# Side-chain replacements in a nanobody against a DUF2190 family protein

The target was a DUF2190 family protein from Hydrogenothermaceae.

Target sequence: MLRYDRDDRVLIKNTGTSDIAANSLVKVGNWVGVAYTDIPAGQEGIIMTRGVFELPVADPTVAIASGDLLQYDGNGGVKPYDSTDTANPKIGKAFAEKIAGETTVLVTLMPELY

Starting nanobody, numbered sequentially rather than by an antibody scheme: QVQLQESGGGLVQAGGSLRLSCAVSGSLSGFISLDWYRQAPGKQRELVASLPGQHLIYYADSVKGRFTITRDNAKNTVYLQMNSLKPEDTAVYYCHAKERSGFRGGRGPSYWGQGTQVTVSS

This is the structural model for those sequences.
Amino acid sequence: MLRYDRDDRVLIKNTGTSDIAANSLVKVGNWVGVAYTDIPAGQEGIIMTRGVFELPVADPTVAIASGDLLQYDGNGGVKPYDSTDTANPKIGKAFAEKIAGETTVLVTLMPELY
Amino acid sequence: QVQLQESGGGLVQAGGSLRLSCAVSGSLSGFISLDWYRQAPGKQRELVASLPGQHLIYYADSVKGRFTITRDNAKNTVYLQMNSLKPEDTAVYYCHAKERSGFRGGRGPSYWGQGTQVTVSS
């Protein structure tokens, strides 16, 4: 259940032209989070900005150690922090090791990082 | 239990094409990753192509430009279109699906097909 004294759920408006699927990672304005429900184009919905999620990786060949700093990849996935990418925010840390060849990583989202 | 069944493998001449299919016993929307791996004799299984998440597509460098992964949500089927095949593409090809773990928690379970043989003769 959502309560006003929780800060891990944020109401956003999907101003894009595509629907946002539930459980997808999205950036809407200055918020990055995981959609709690489907959010059709032009409608409001809730994103989760904290918590541990299994999220897709931009490059499955890259190993990620537990605790590594992670960045939004610009397209619904995550990548290791790259200081030369100033367009995309840091979003959290790897919650567990991701070995090379795996297509997802566990991420603890940390909005304080952006 | 989720079941994956590959089909479409076979023997083909170099330069030829094959289309692999993976029939999934459940809705494709339940999976965070839908993937093709391959294992050549004497080698480790390697990721060939992947649909991780909603919008991402990944291809191994060795197949980029030649292979195309797609999905048909209505038929609960994942495809691998393989063009310009080379003898080095000879392997058993495996379909793989990774189920979502839900709102919070650990990793979702993985499911594998039994594999389909692709043999490319020179």
């Amino acid at each position: 259940m959502l309560r006003y004294d929780r800060d891990d759920r944020v109401l956003i408006k999907n101003t894009g032209t595509s629907d946002i699927a539930a459980n997808s990672l999205v950036k809407v304005g200055n918020w990055v989070g995981v959609a709690y429900t489907d959010i059709p184009a032009g409608q409001e919905g809730i994103i989760m900005t904290r918590g541990v999620f299994e999220l897709p990786v931009a490059d499955p060949t890259v190993a990620i150690a537990s605790g590594d700093l992670l960045q939004y990849d610009g397209n619904g996935g995550v990548k290791p922090y790259d200081s030369t990418d100033t367009a995309n925010p840091k979003i959290g840390k790897a919650f567990a090791e991701k070995i090379a060849g795996e297509t997802t990583v566990l991420v603890t989202l940390m909005p304080e990082l952006y | 239990q989720v079941q994956l069944q590959e089909s479409g493998g076979g023997l083909v001449q170099a330069g030829g094409s094959l289309r692999l299919s993976c029939a999934v016993s459940g809705s494709l929307s339940g999976f965070i990753s839908l993937d093709w791996y391959r294992q050549a004799p004497g080698k480790q299984r390697e990721l060939v192509a992947s649909l991780p998440g909603q919008h991402l597509i990944y291809y191994a460098d060795s197949v980029k430009g030649r292979f195309t992964i797609t999905r048909d949500n209505a038929k609960n089927t994942v495809y691998l279109q393989m063009n310009s095949l080379k003898p080095e593409d000879t392997a058993v090809y495996y379909c793989h699906a990774k189920e979502r773990s839900g709102f919070r928690g650990g990793r979702g379970p993985s499911y594998w097909g039994q594999g389909t043989q692709v043999t490319v003769s020179s």

All structures and effects on binding described here were computed predictions, and none was measured.

## 1. p.Tyr58Trp

The binder's Tyr58, in CDR2, rested against target Pro60 and Thr61. Its replacement by tryptophan was expected to improve binding, and the variant became the parent for subsequent steps. The indole kept both contacts and added a hydrogen bond to target Asp59, which may have outweighed the loss of contact between binder Phe103 and target Tyr36.

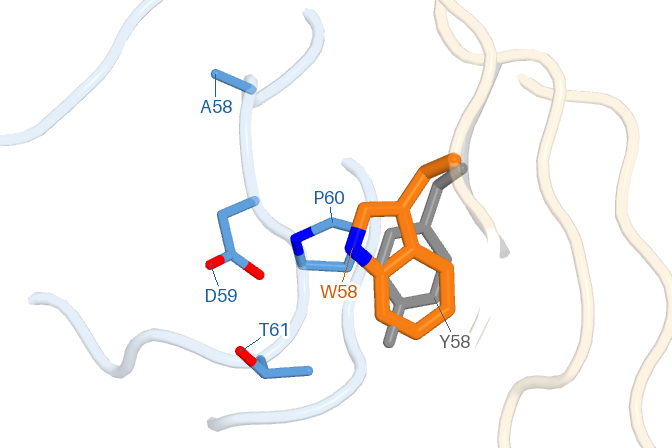
The p.Tyr58Trp replacement beside target Asp59, Pro60 and Thr61, with the old side chain gray, the new one orange and target residues blue. Here and below, any dashes link polar atoms that lie close in one sampled model; the description keeps to bonds found in a majority of the models.

## 2. p.Pro52Phe

Pro52, in CDR2, only grazed target Pro56, Val57 and Thr103. Phenylalanine was predicted to be unfavorable and was discarded. The ring met target Leu55, Pro56 and Thr104, but binder Ile32 lost the first two and Trp58 lost its hydrogen bond. Although binder Arg107 gained polar contacts, the bulky ring apparently displaced useful packing.

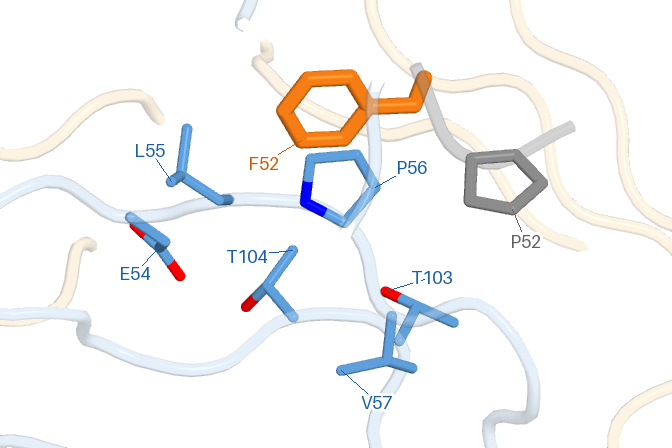
The p.Pro52Phe replacement near target Leu55, Pro56, Thr103 and Thr104.

## 3. p.Lys98Thr

Lys98, in CDR3, formed a salt bridge with target Glu54 and lay against target Thr104. The threonine variant was computed to bind worse than the parent, which was retained. It could not be placed reliably on the target, plausibly because a short, neutral side chain could not replace the ion pair.

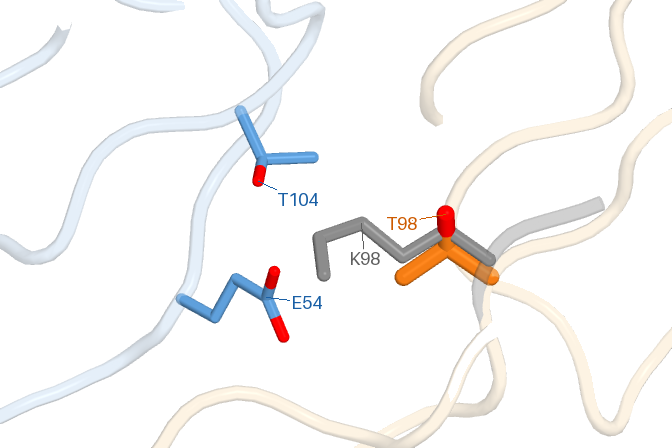
The p.Lys98Thr replacement with target Glu54 and Thr104.

## 4. p.Ser33His

Ser33, in CDR1, was hydrogen-bonded to target Thr103. In this binder, histidine sharply reduced predicted binding and was rejected. No dependable complex emerged; the imidazole may have been too large for a space that suited a hydroxyl.

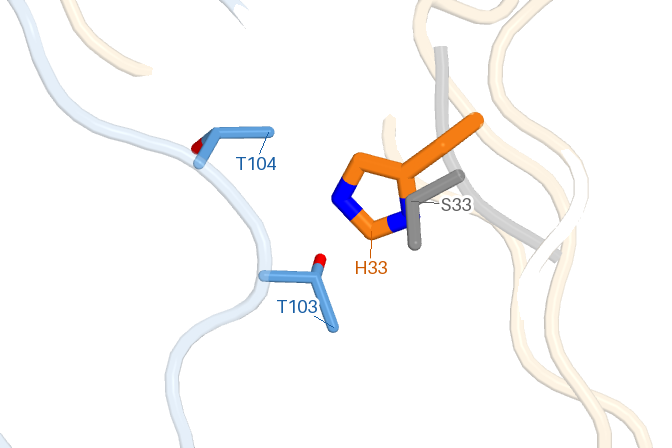
The p.Ser33His replacement with target Thr103 and Thr104.

## 5. p.Ser50Asp

Ser50, in CDR2, made marginal contact with target Thr103. Aspartate was expected to weaken binding and was not kept. The binding geometry became uncertain, perhaps because a larger, charged group was difficult to accommodate there.

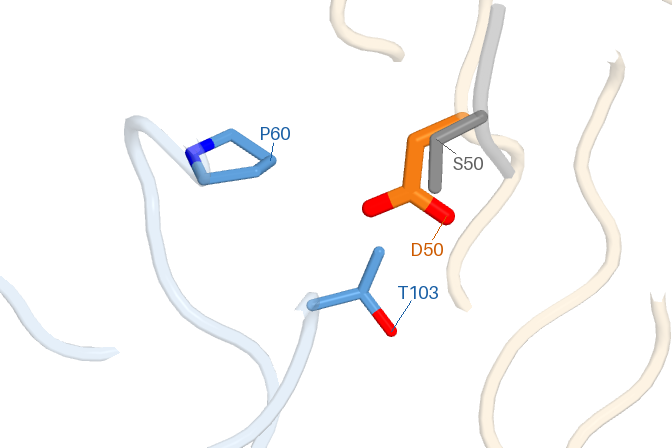
The p.Ser50Asp replacement near target Pro60 and Thr103.

## 6. p.Trp58Lys

The binder's Trp58 covered target Pro60 and Thr61 and hydrogen-bonded to Asp59. Lysine was predicted to be strongly unfavorable, so tryptophan stayed. The variant had no well-defined placement, suggesting that a positive charge near the target's aspartate was no substitute for a flat aromatic face against its proline.

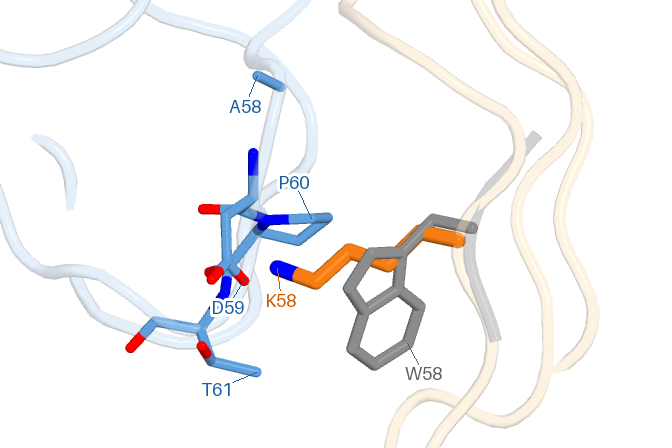
The p.Trp58Lys variant laid onto the parent's pose, with target Asp59, Pro60 and Thr61.

## 7. p.His55Asn

His55, in CDR2, brushed target Asn75. The asparagine variant was modelled as roughly equivalent to the parent and was not adopted. Its contact was equally faint, so the position probably contributed little.

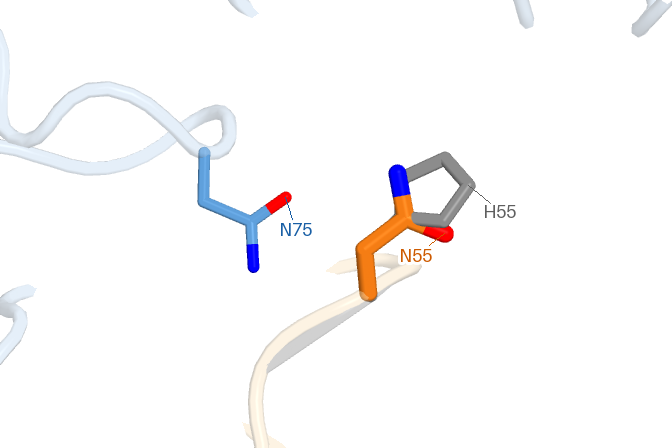
The p.His55Asn replacement beside target Asn75.

## 8. p.Ser33Lys

The binder's Ser33, hydrogen-bonded to target Thr103, was next exchanged for lysine. This greatly reduced predicted binding, and serine was retained. As with histidine, no credible arrangement was obtained, consistent with a need for a small polar residue.

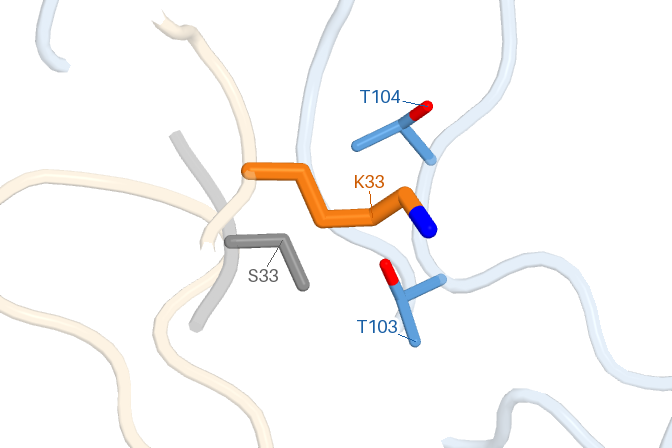
The p.Ser33Lys replacement with target Thr103 and Thr104.

## 9. p.Ser101Thr

Ser101, in CDR3, lay just within reach of target Glu54. Threonine was expected to leave binding essentially as it was, and the parent stood. The contact remained slight, and binder Phe103 regained target Tyr36 without evident benefit.

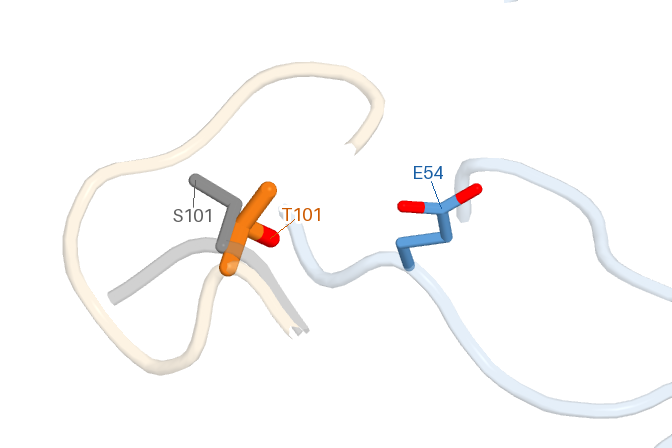
The p.Ser101Thr replacement near target Glu54.

## 10. p.Pro52His

The binder's Pro52, still only skimming target Pro56, Val57 and Thr103, was replaced by histidine. The prediction was strongly favorable, and this variant became the parent. His52 nestled against target Pro56 and Thr103 and hydrogen-bonded to the Val57 backbone, while binder Gln54 gained hydrogen bonds to target Ser24 and the backbones of Asp19 and Ala21.

Binder Ile32, Tyr37 and Leu47 lost contacts with target Pro56, Gly101 and Thr103, respectively. The gain may have come from filling an underused space with a ring smaller than phenylalanine's.

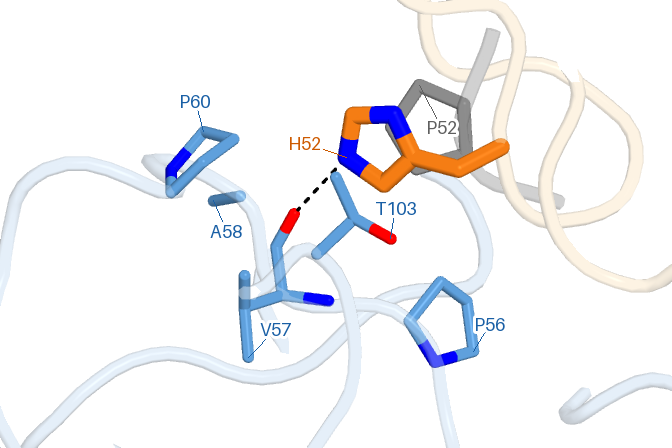
The p.Pro52His replacement among target Pro56, Val57 and Thr103.

## 11. p.His52Ile

The binder's His52 contacted target Pro56, Thr103 and the Val57 backbone. Isoleucine was computed to perform about as well, and histidine remained. Ile52 touched target Pro56, Pro60 and Thr103; binder Ile32 and Lys98 regained target Pro56 and Thr104, respectively, while binder Leu56 lost Pro56. Since isoleucine has no side-chain hydrogen-bonding group, fit probably mattered more than that bond.

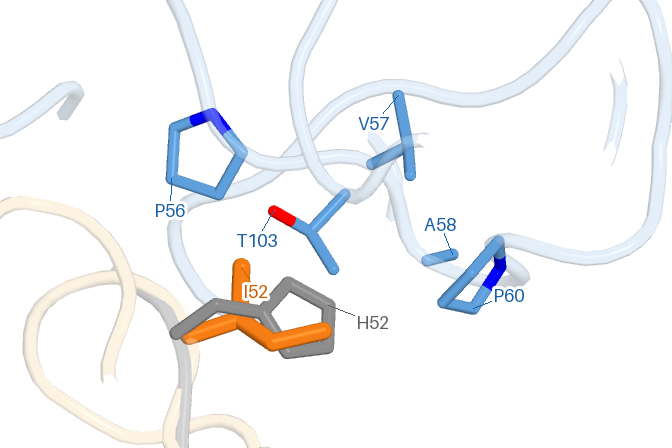
The p.His52Ile replacement among target Pro56, Val57, Pro60 and Thr103.

## 12. p.Ser50Thr

The binder's Ser50 scarcely reached target Thr103. In this binder, threonine lowered predicted binding and was set aside. Yet it sat more closely against target Thr103, binder His52 bonded to that residue's backbone, and binder Ile32 regained target Pro56. These added contacts did not explain the decline.

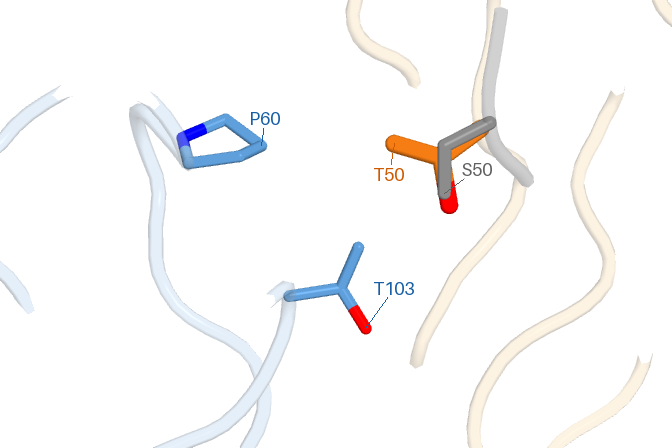
The p.Ser50Thr replacement near target Pro60 and Thr103.

## 13. p.Trp58Tyr

The binder's Trp58, hydrogen-bonded to target Asp59 and lying over Pro60 and Thr61, was returned to tyrosine. The reversion was expected to improve binding and was carried forward. Tyr58 kept the packing without the hydrogen bond, so contacts alone did not account for the gain. Binder His52 had arrived since step 1, suggesting that the preferred aromatic depended on its neighbors.

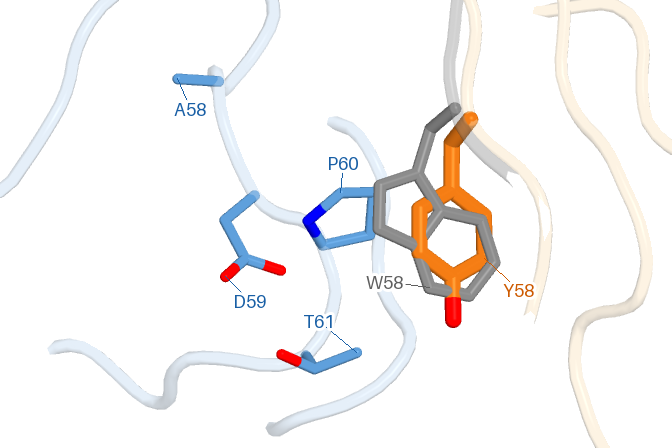
The p.Trp58Tyr replacement with target Asp59, Pro60 and Thr61.

## 14. p.Leu56Ile

Leu56, in CDR2, spanned target Pro56 and Asn75. Its isomer isoleucine was predicted to be highly unfavorable and was rejected. Ile56 kept only the proline contact, while binder Gln54 lost its bond to target Ala21 and binder Phe103 lost target Met48. Branching nearer the backbone may have shortened the side chain's reach and shifted the binder.

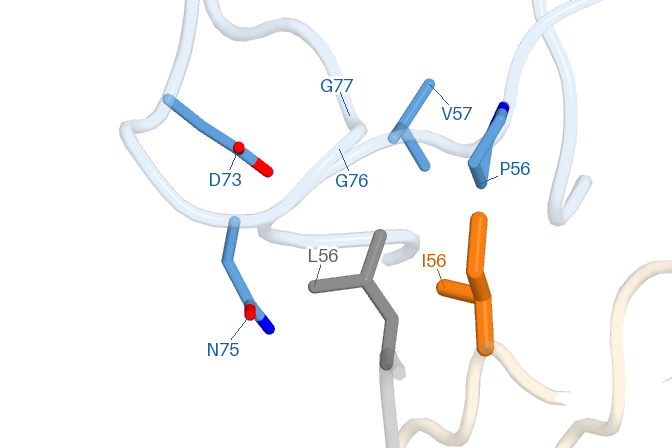
The p.Leu56Ile replacement near target Pro56 and Asn75.

## 15. p.His52Lys

The binder's His52 adjoined target Pro56 and Thr103 and bonded to the Val57 backbone. The lysine variant was computed to bind far worse than the parent and was dropped. Its position on the target was unresolved; a site accepting histidine or isoleucine presumably disfavored a long, charged chain.

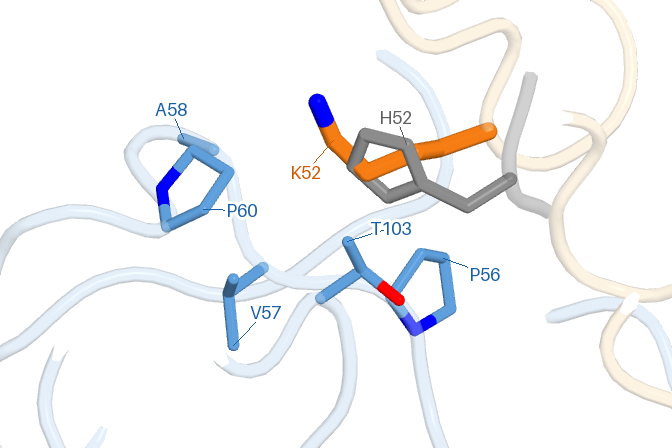
The p.His52Lys replacement among target Pro56, Val57 and Thr103.

## 16. p.Gly108Lys

Gly108, in CDR3, hydrogen-bonded through its backbone to target Glu54. In this binder, lysine reduced predicted binding, so glycine stayed. Despite its complementary charge, Lys108 hardly met the glutamate, and binder Arg107 no longer rested against it. The loop may have needed a conformation more accessible to glycine.

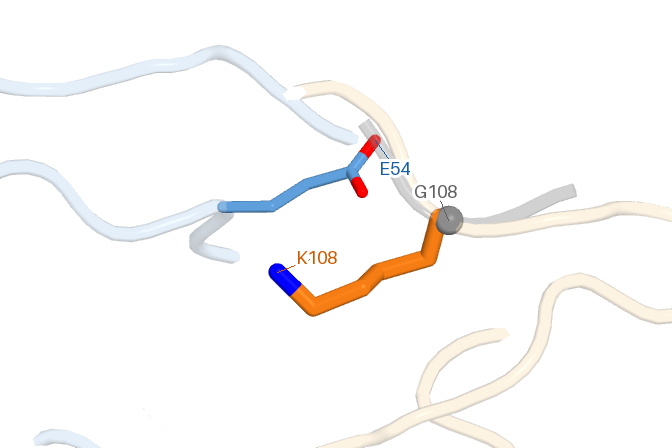
The p.Gly108Lys replacement beside target Glu54.

## 17. p.His55Gln

The binder's His55 lightly touched target Asn75. Glutamine was expected to leave binding about the same and was not adopted. It lay against Asn75 and hydrogen-bonded to it, but binder Gln54 lost its bond to the target's Ala21 backbone, possibly an even exchange.

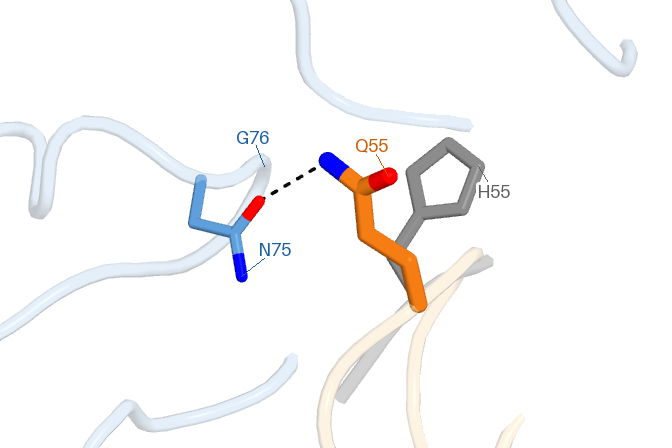
The p.His55Gln replacement with target Asn75 and Gly76.

## 18. p.Arg100Thr

Arg100, in CDR3, made glancing contact with target Ala22 and Asn23. Threonine was predicted to be favorable and was kept. Thr100 only brushed Asn23, and binder Gln54 exchanged its hydrogen bonds to target Asp19, Ala21 and Ser24 for simple packing against Ser24. The contacts offered no clear explanation, although removing a long, flexible side chain may have helped.

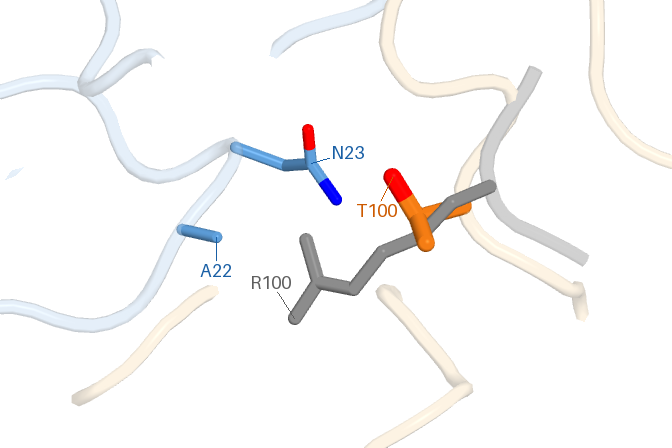
The p.Arg100Thr replacement near target Ala22 and Asn23.

## What the predictions favored

The best design carried p.Pro52His and p.Arg100Thr, with position 58 back at tyrosine. It was predicted to bind far better than the starting nanobody, with a confidently modelled interface.

Final sequence: QVQLQESGGGLVQAGGSLRLSCAVSGSLSGFISLDWYRQAPGKQRELVASLHGQHLIYYADSVKGRFTITRDNAKNTVYLQMNSLKPEDTAVYYCHAKETSGFRGGRGPSYWGQGTQVTVSS

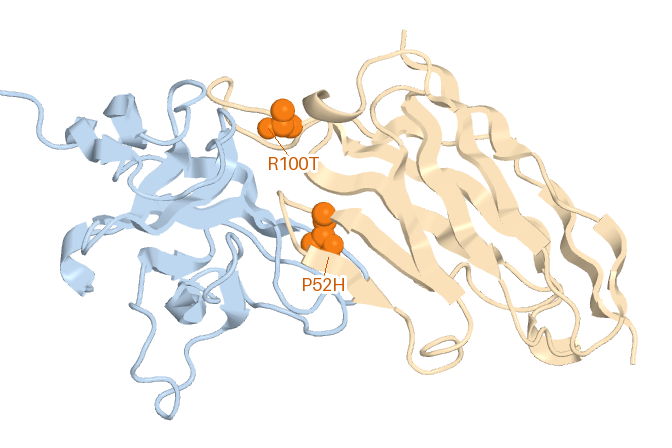
The final complex, with the target pale blue, the binder pale orange and side chains differing from the start as orange spheres.

Along the target's stretch from Pro56 to Thr61, the predictions favored close-fitting, uncharged binder residues: histidine or isoleucine at 52, leucine at 56, and an aromatic at 58, preferably tyrosine alongside His52. Near target Thr103, they favored small serines at binder positions 33 and 50. Target Glu54 was best met by the salt bridge from binder Lys98 and the backbone of Gly108. Binder positions 55 and 101 tolerated the polar alternatives tried, and threonine was preferred to arginine at 100.

Other contacts came from binder residues that were never varied. Phe103 covered target Val34, Ala35, Tyr36, Met48 and Phe53; Ile32 met target Leu55 and Thr104; Leu47 touched target Pro60; and Arg107 reached target Glu54, Leu106 and the Glu97 backbone.

The predictions argued against enlarging either serine, placing phenylalanine at binder position 52 or isoleucine at 56, removing Lys98, and introducing lysine at 33, 52, 58 or 108, even near an acidic target residue.